The starting design was an antibody Fv set against a carrier domain-containing protein from Streptomycetaceae.

Target sequence: MDVADRVTAVLVRMYRLAPESVLPDVPLYRLHIDSLALEELRLVLEDELRIDLEDVRLTSRSTVRELMDAVCAKTATV

Starting design: VH: QVQLVQSGAEVKKPGASVKVSCKASGYTFIDHVLHWVRQAPGQGLEWMGYILLGSTAAKYNEKFKGKATMTSDTSASTAYMELSSLRSDDTAVYYCARLASRGSSFDYWGQGTTVTVSS VL: DIVMTQSPSTLSASVGDRVTITCKASQSVDDELAWYQQKPGKAPKLLISDATTLQSGVPSRFSGSGSGTEFTLTISSLQPDDFATYFCQQYKSLPITFGQGTKLEIK

Modelled complex:
């Protein structure tokens, strides 16, 4: 399963999203992922994927694509 | 439905430690984040931090680093918070709480565990 | 840390009154603010999230308004069950912080 599929699976699981709503250009806040929800999401992704997102600049206005790119970059360096 | 059931009241002397538990039911324990919040007598609420259930991944309010240690046990569906080197000003009700699936606010709370520290 | 300041600290009112409680943030929290009701010996109960969104099962006499740094909780017609302490909470940034509380007492 590639990184994008894994990130999508986490979003669907945590926030009960329809998989088809997780579209690349959608900002996270449109998925009801606000600032604290995003902090919880970082913790879940770090634990599941064994990566460190500490230096990643993400906000609730970041898009799904930006999130996936950041996670993909961190899995590639590991 | 989600339920958070906490361990009973504790009375401790200064310098001791205490371990408060929070048993979760009605959802999958793994991949959920549990928060800890305290309330001193007659006072407001203080956020202590959160832990990813089934993991050691956690984030602490700086105020409580070195005082609080959060852990969890997947086999028991239980989260724990240990408070070390207790002082009288650690006397409070300690709550576990979970964010709503919609919005980032606490819609599920444990009943609270009273910890009293007195000589 | 974002400081949340509530006013008033204590409010005396009668059944049927319209009451308003305010909460001021030391910096913008956008709409990432919640309101809670707490009765003695009980855990807080969530009333309002996202500044204005009424939680399921909460009576429609409760409403929230505001954004940025100033927020209000309004009870349009006070009922006996509403005498409690009310807290605001911001979740814009860690650490999560709460207002000091407003005790609503029967007159």
């Amino acid at each position: 399963m590639d990184v994008a599929d894994r990130v999508t699976a986490v979003l669907v699981r945590m926030y009960r999203l329809a998989p088809e709503s997780v579209l690349p250009d959608v900002p996270l806040y449109r998925l009801h992922i606000d600032s604290l929800a995003l902090e919880e999401l970082r913790l879940v992704l770090e634990d599941e994927l064994r990566i460190d997102l500490e230096d990643v600049r993400l906000t609730s206005r970041s898009t799904v694509r930006e999130l996936m790119d950041a996670v993909c970059a961190k899995t590639a360096t590991v | 439905q989600v339920q958070l059931v906490q361990s009973g009241a504790e009375v401790k002397k200064p310098g001791a430690s205490v371990k408060v538990s929070c048993k979760a039911s009605g959802y999958t324990f793994i991949d959920h984040v549990l928060h800890w919040v305290r309330q001193a007598p007659g006072q407001g609420l203080e956020w202590m931090g959160y832990i990813l259930l089934g993991s050691t991944a956690a984030k602490y309010n700086e105020k409580f680093k070195g005082k609080a240690t959060m852990t969890s046990d997947t086999s028991a569906s239980t989260a724990y918070m240990e408070l070390s080197s207790l002082r009288s000003d650690d006397t409070a009700v300690y709550y576990c709480a979970r964010l709503a699936s919609r919005g980032s606010s606490f819609d599920y709370w444990g009943q609270g565990t009273t910890v009293t520290v007195s000589s | 840390d974002i400081v949340m300041t509530q006013s008033p600290s204590t409010l005396s009112a009668s059944v049927g009154d319209r009451v308003t409680i305010t909460c001021k943030a030391s910096q913008s929290v956008d709409d990432e603010l919640a309101w809670y009701q707490q009765k003695p010996g009980k855990a807080p109960k969530l009333l309002i999230s996202d500044a204005t969104t009424l939680q399921s099962g909460v009576p429609s006499r409760f409403s929230g308004s505001g954004s940025g740094t100033e927020f209000t909780l309004t009870i349009s017609s006070l009922q006996p069950d509403d005498f409690a302490t009310y807290f605001c909470q911001q979740y814009k940034s860690l650490p999560i912080t709460f207002g000091q509380g407003t005790k609503l007492e029967i007159k």

Residues are numbered sequentially along each chain, not by an antibody convention. Every structure and change in binding described here was predicted, not measured.

The antibody sat mainly on the helical stretch from target S35 to E48. Heavy-chain CDR-H1 met target R13 and E40, while CDR-H2 covered L43, V44 and D47. CDR-H3 and the light-chain loops gathered around target D34, S35 and L36. This design was the first baseline, the best design so far against which a variant was compared.

## Light-chain K92→Y

Light-chain K92→Y registered as probably neutral for predicted affinity, and the baseline stood. Lysine and tyrosine alike only grazed target S35 from this CDR-L3 position, which suggested that neither contributed much.

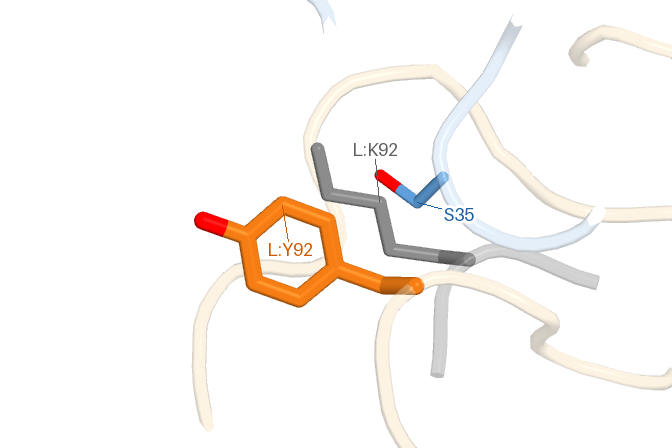
Light-chain K92→Y beside target S35, with the old side chain gray, the new one orange and the target blue. Each close-up shows one of several predicted models, with close polar atoms joined by dashes; the description keeps to bonds found in a majority of the models.

## Light-chain I96→V

Light-chain I96→V was predicted to make the antibody a tighter binder, and it entered the baseline. Valine, one carbon smaller, still rested against target L36. The gains appeared in CDR-H3, where heavy-chain R102 settled against target H32 and heavy-chain G103 formed a backbone-to-backbone hydrogen bond with it. Trimming CDR-L3 may have let the neighboring loop seat more closely.

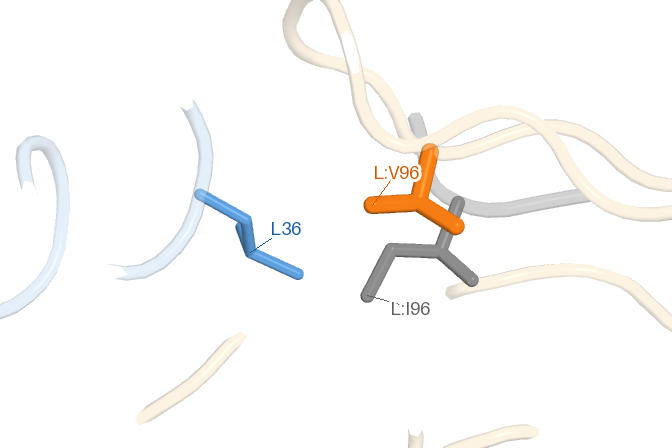
Light-chain I96→V beside target L36.

## Heavy-chain D31→W

Built into the baseline, heavy-chain D31→W left modelled binding about the same and was not kept. In CDR-H1, aspartate had formed a salt bridge with target R13 but lay near the like charge of E48. Tryptophan kept the packing against R13 and shed both charge interactions, so the lost attraction and relieved repulsion may have cancelled.

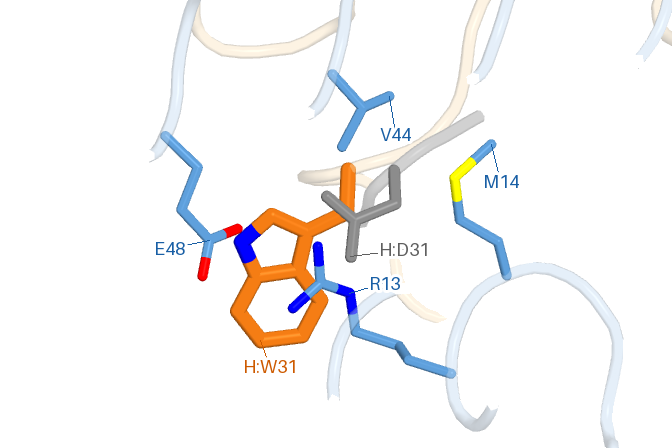
Heavy-chain D31→W among target R13, M14, V44 and E48.

## Light-chain V96→M

With light-chain V96→M applied, the hold on the target was expected to weaken, so valine stayed. Methionine still touched target L36, but heavy-chain H35 no longer did, and the backbone bond between heavy-chain G103 and target H32 disappeared. Valine had now outranked two larger side chains, implying limited room here.

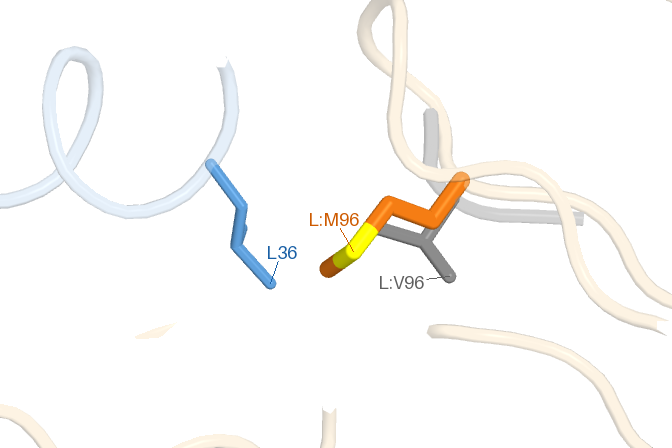
Light-chain V96→M beside target L36.

## Heavy-chain S55→D

Heavy-chain S55→D was flagged for a large loss of predicted affinity and was set aside. The CDR-H2 serine had hydrogen-bonded to target D47. Aspartate replaced that bond with a close approach between two negative charges, the likely source of the penalty. Nearby, heavy-chain Y50 lost its contacts with target E39, and heavy-chain L52 came away from target V44.

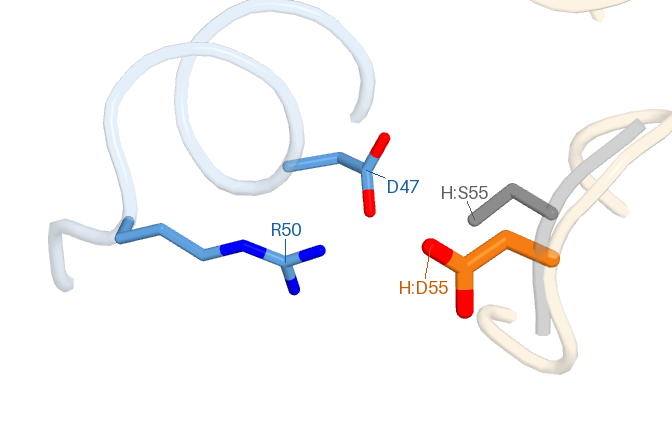
Heavy-chain S55→D near target D47 and R50.

## Light-chain E32→R

Light-chain E32→R gave a far looser binder than the baseline in the prediction and was dropped. The CDR-L1 glutamate had lain near the like charge of target D34, but it also packed against S35 and hydrogen-bonded to both its side chain and backbone. Arginine exchanged these contacts for packing and a salt bridge with D34, while light-chain Y91 lost its packing on that residue. The bonds to S35 were apparently worth more than the new charge pair.

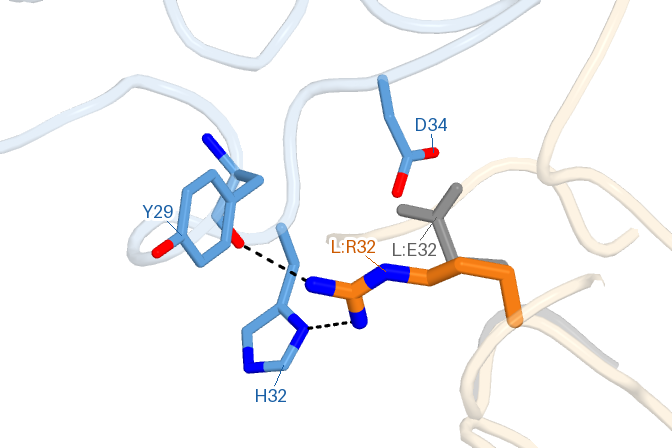
Light-chain E32→R near target Y29, H32 and D34, with the old binder laid onto the new pose.

## Heavy-chain Y50→R/G103→N

Introduced together, heavy-chain Y50→R/G103→N loosened computed binding, and neither was retained. Arginine preserved the tyrosine's contacts with target E39 and L43 and added a salt bridge to E39. Asparagine, however, lost the glycine's backbone bond to target H32 and only brushed H32 and D34. Glycine may have allowed a loop shape that asparagine did not, although the two mutations were not tested apart.

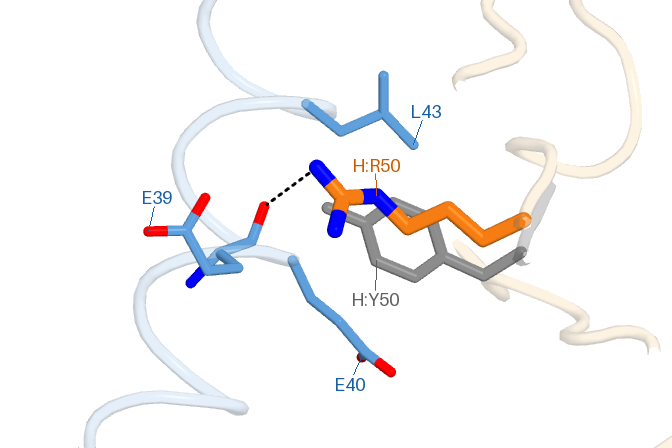
Heavy-chain Y50→R beside target E39, E40 and L43.

## Heavy-chain V33→Y/H35→V

When heavy-chain V33→Y/H35→V was applied, binding was predicted to weaken greatly, and the baseline stood. Both original CDR-H1 residues had engaged target E40, valine by packing and histidine by a hydrogen bond, and the histidine also lay against target L36. The variant could not be placed reliably on the target, so its contacts offered no explanation. Crowding by tyrosine and loss of the hydrogen bond were both plausible.

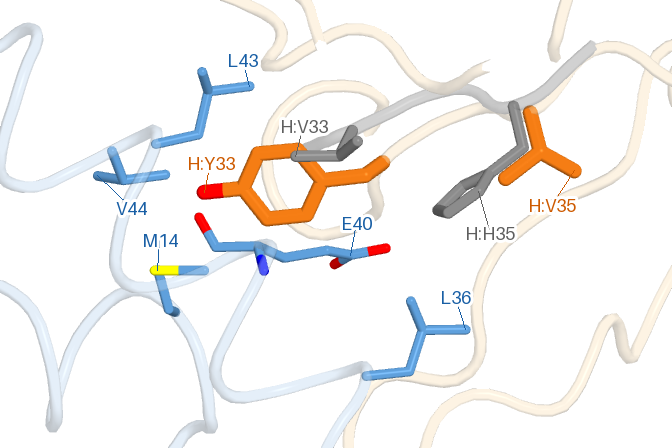
Heavy-chain V33→Y/H35→V laid onto the earlier design's pose, near target M14, L36, E40, L43 and V44.

## Heavy-chain L99→N

Heavy-chain L99→N signalled a steep fall in predicted affinity and was discarded. From CDR-H3, leucine had rested against target L36 and E40, whereas asparagine scarcely reached E40. A polar amide was probably a poor substitute for hydrocarbon beside L36. The changes extended to heavy-chain D31, whose salt bridge moved from target R13 to R16.

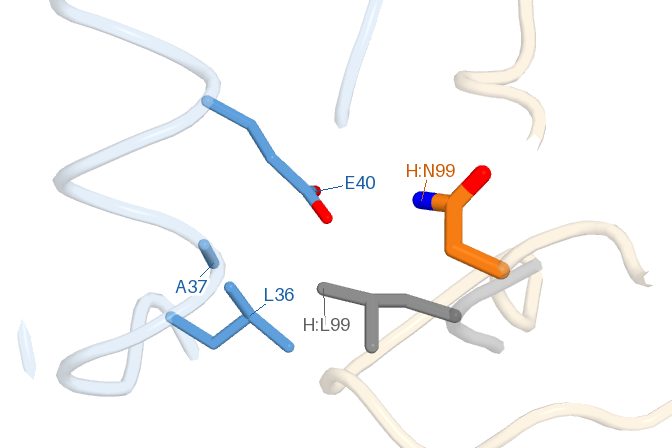
Heavy-chain L99→N beside target L36, A37 and E40.

## Heavy-chain S101→I

Heavy-chain S101→I made the antibody a tighter predicted binder and was carried forward. Serine had only skimmed target M14 and Y15, but isoleucine packed against Y15 and R16. Its larger nonpolar surface presumably suited the aromatic ring and the arginine's aliphatic stem. Further along CDR-H3, heavy-chain S104 gained a hydrogen bond to the backbone of target L36.

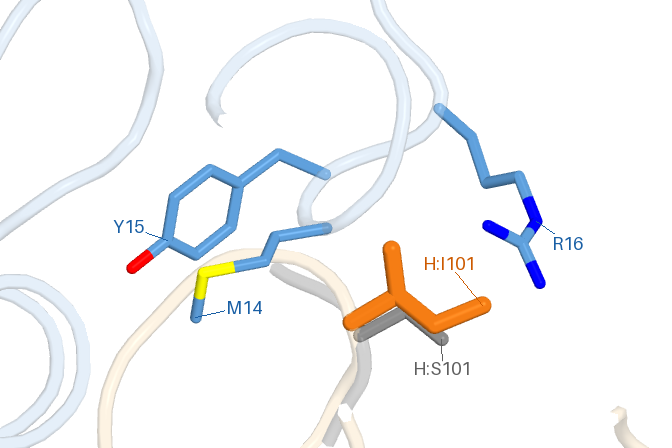
Heavy-chain S101→I beside target M14, Y15 and R16.

## Heavy-chain V33→H/I101→Q

Engineered into the baseline, heavy-chain V33→H/I101→Q sharply loosened modelled binding and was not adopted. Each new residue made a hydrogen bond, histidine to target E40 and glutamine to the backbone of target M14. Against that, position 101 lost its packing on target Y15, heavy-chain H35 left target L36, and heavy-chain D31 traded target R13 for R16. The added bonds seemingly could not repay the lost packing, though neither mutation could be blamed alone.

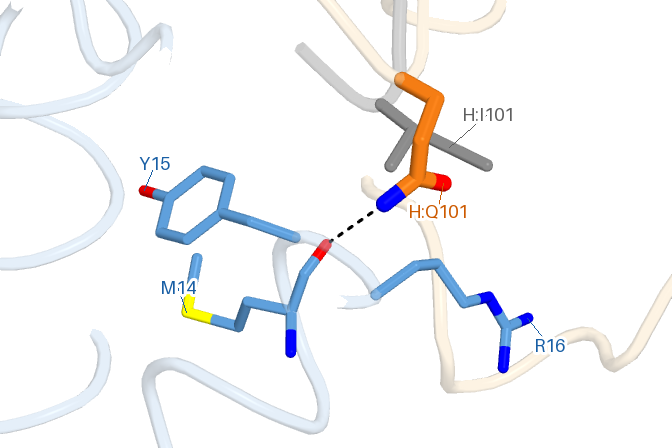
Heavy-chain I101→Q beside target M14, Y15 and R16.

## Heavy-chain H32→L/light-chain Y91→S

With heavy-chain H32→L/light-chain Y91→S in place, binding was expected to strengthen, and both mutations joined the baseline. Heavy-chain position 32 had no consistent contact with the target before or after. The light-chain serine kept the packing on target L36 but gave up the tyrosine's contact with D34 and its backbone bond to L36.

Meanwhile, heavy-chain L99 reached target A37, and heavy-chain D31 shifted its packing from target R13 to V44. A small reseating was possible, but the contacts did not clearly explain the gain or assign it to either mutation.

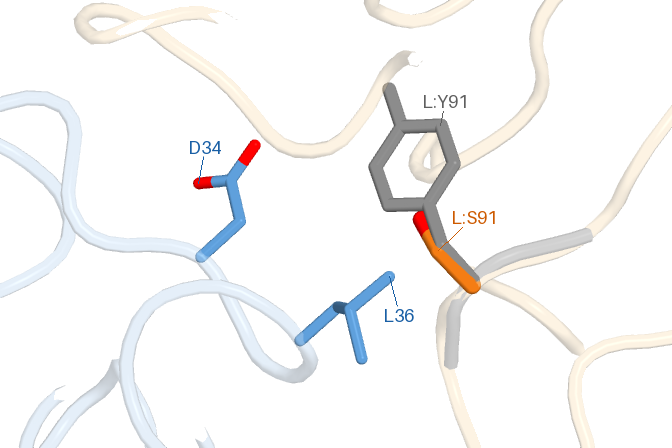
Light-chain Y91→S beside target D34 and L36.

## Heavy-chain L52→S/S104→W

Heavy-chain L52→S/S104→W was marked by a large drop in computed affinity and went no further. Leucine had spanned target L43, V44 and D47, while serine made only glancing contact with L43. Tryptophan spread over target H32, I33 and D34 but lost the hydrogen bond from position 104 to the A37 backbone. Heavy-chain R102 and G103 also lost their bonds to the target backbone. Either the uncovered hydrophobic patch or a disturbed CDR-H3 could have been responsible.

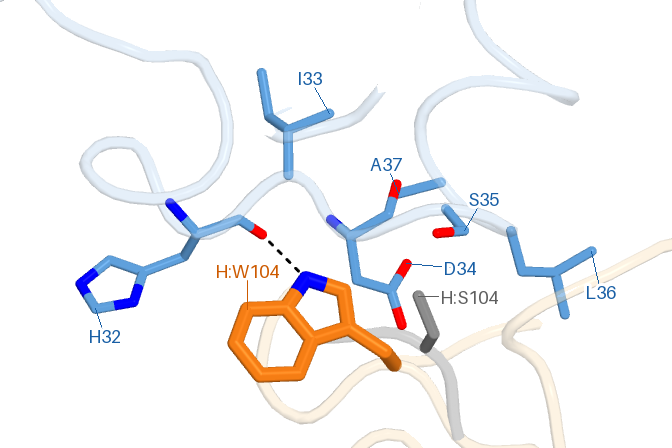
Heavy-chain S104→W along target residues H32 to A37.

## Heavy-chain I30→L/light-chain E32→R

Heavy-chain I30→L/light-chain E32→R was predicted to yield a looser binder, leaving the baseline unchanged. Isoleucine had leaned on target R13, whereas leucine found no lasting partner. The light-chain arginine again exchanged the hydrogen bonds to target S35 for a salt bridge with D34, and heavy-chain G103 lost its bond to target H32. This agreed with the earlier result for arginine alone, but left the leucine's share unknown.

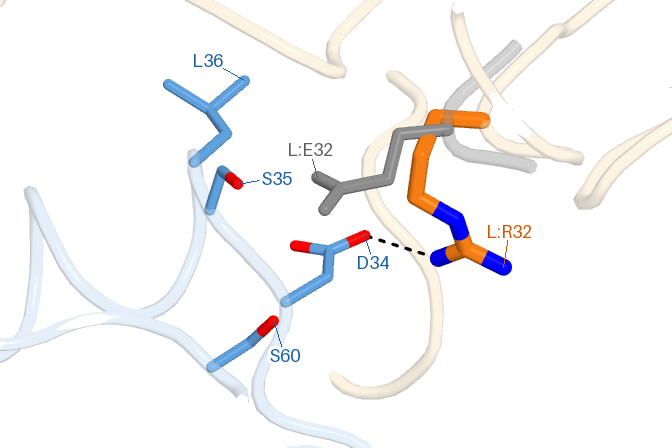
Light-chain E32→R near target D34, S35, L36 and S60.

## Heavy-chain V33→Y

Placed in the baseline by itself, heavy-chain V33→Y greatly loosened predicted binding, so valine remained. Valine had touched only target E40. Tyrosine reached M14, E40, L43 and V44 and hydrogen-bonded to the E40 backbone, but heavy-chain D31 lost its packing on target V44, and heavy-chain L52 its packing on target L43. The ring probably won its contacts by crowding its neighbors off the helix.

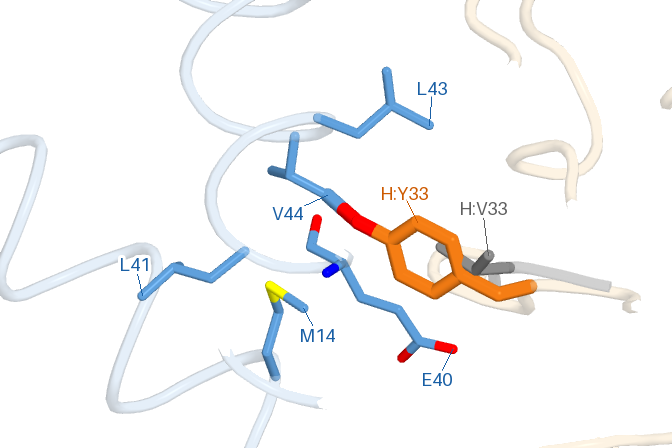
Heavy-chain V33→Y among target M14, E40, L41, L43 and V44.

## Light-chain L94→R

When light-chain L94→R was applied, binding was expected to stay much as it was, and leucine was kept. Arginine maintained the CDR-L3 packing against target E39 and added a salt bridge to it, while heavy-chain K59 gained contacts with target L43 and E46. These additions brought no evident benefit, perhaps because pairing charges also means stripping water from them.

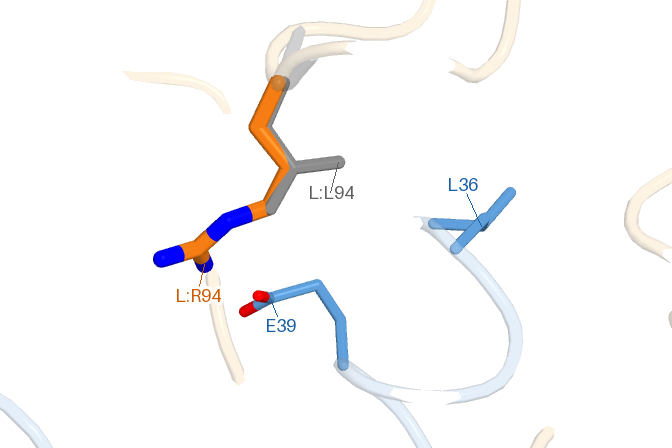
Light-chain L94→R beside target L36 and E39.

## The resulting design and the target's preferences

The best design of the series carried heavy-chain H32→L/S101→I and light-chain Y91→S/I96→V. Its predicted binding ranked far above that of the start, and its interface was modelled with confidence.

Final design: VH: QVQLVQSGAEVKKPGASVKVSCKASGYTFIDLVLHWVRQAPGQGLEWMGYILLGSTAAKYNEKFKGKATMTSDTSASTAYMELSSLRSDDTAVYYCARLAIRGSSFDYWGQGTTVTVSS VL: DIVMTQSPSTLSASVGDRVTITCKASQSVDDELAWYQQKPGKAPKLLISDATTLQSGVPSRFSGSGSGTEFTLTISSLQPDDFATYFCQQSKSLPVTFGQGTKLEIK

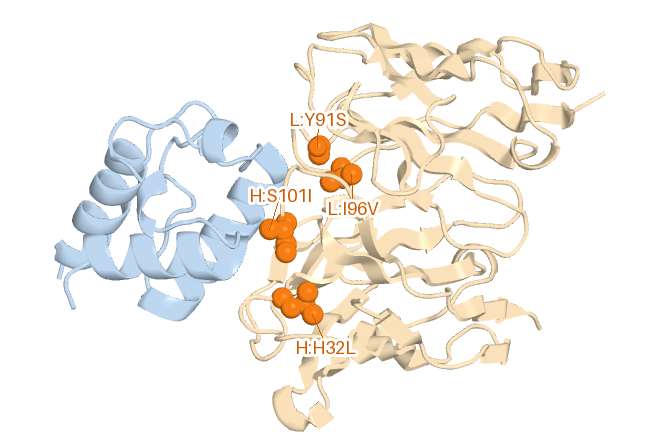
The whole final complex, with the target pale blue, the binder pale orange and the side chains that differ from the start as orange spheres.

The predictions favored aliphatic side chains of fitted size. Around target L36, these were leucine at heavy-chain 99 and a compact valine at light-chain 96. Isoleucine suited heavy-chain 101 against target Y15 and R16, and valine suited heavy-chain 33 against target E40. The favored polar contacts came from serine at heavy-chain 55, bonded to target D47, and glutamate at light-chain 32, bonded to target S35.

Support for other positions came only from paired mutations. It pointed to keeping heavy-chain Y50 and L52 over target L43, heavy-chain H35 bonded to target E40, and small residues at heavy-chain 103 and 104 bonded to the target backbone. Heavy-chain L32 and light-chain S91 were favored as a pair.

The predictions disfavored an acid facing target D47, a small polar residue at heavy-chain 99, extra bulk at heavy-chain 33 or light-chain 96, and arginine at light-chain 32. Although this face of the target was rich in acids, no variant that introduced an arginine opposite one improved computed binding. Close fit and intact hydrogen bonds appeared to matter more.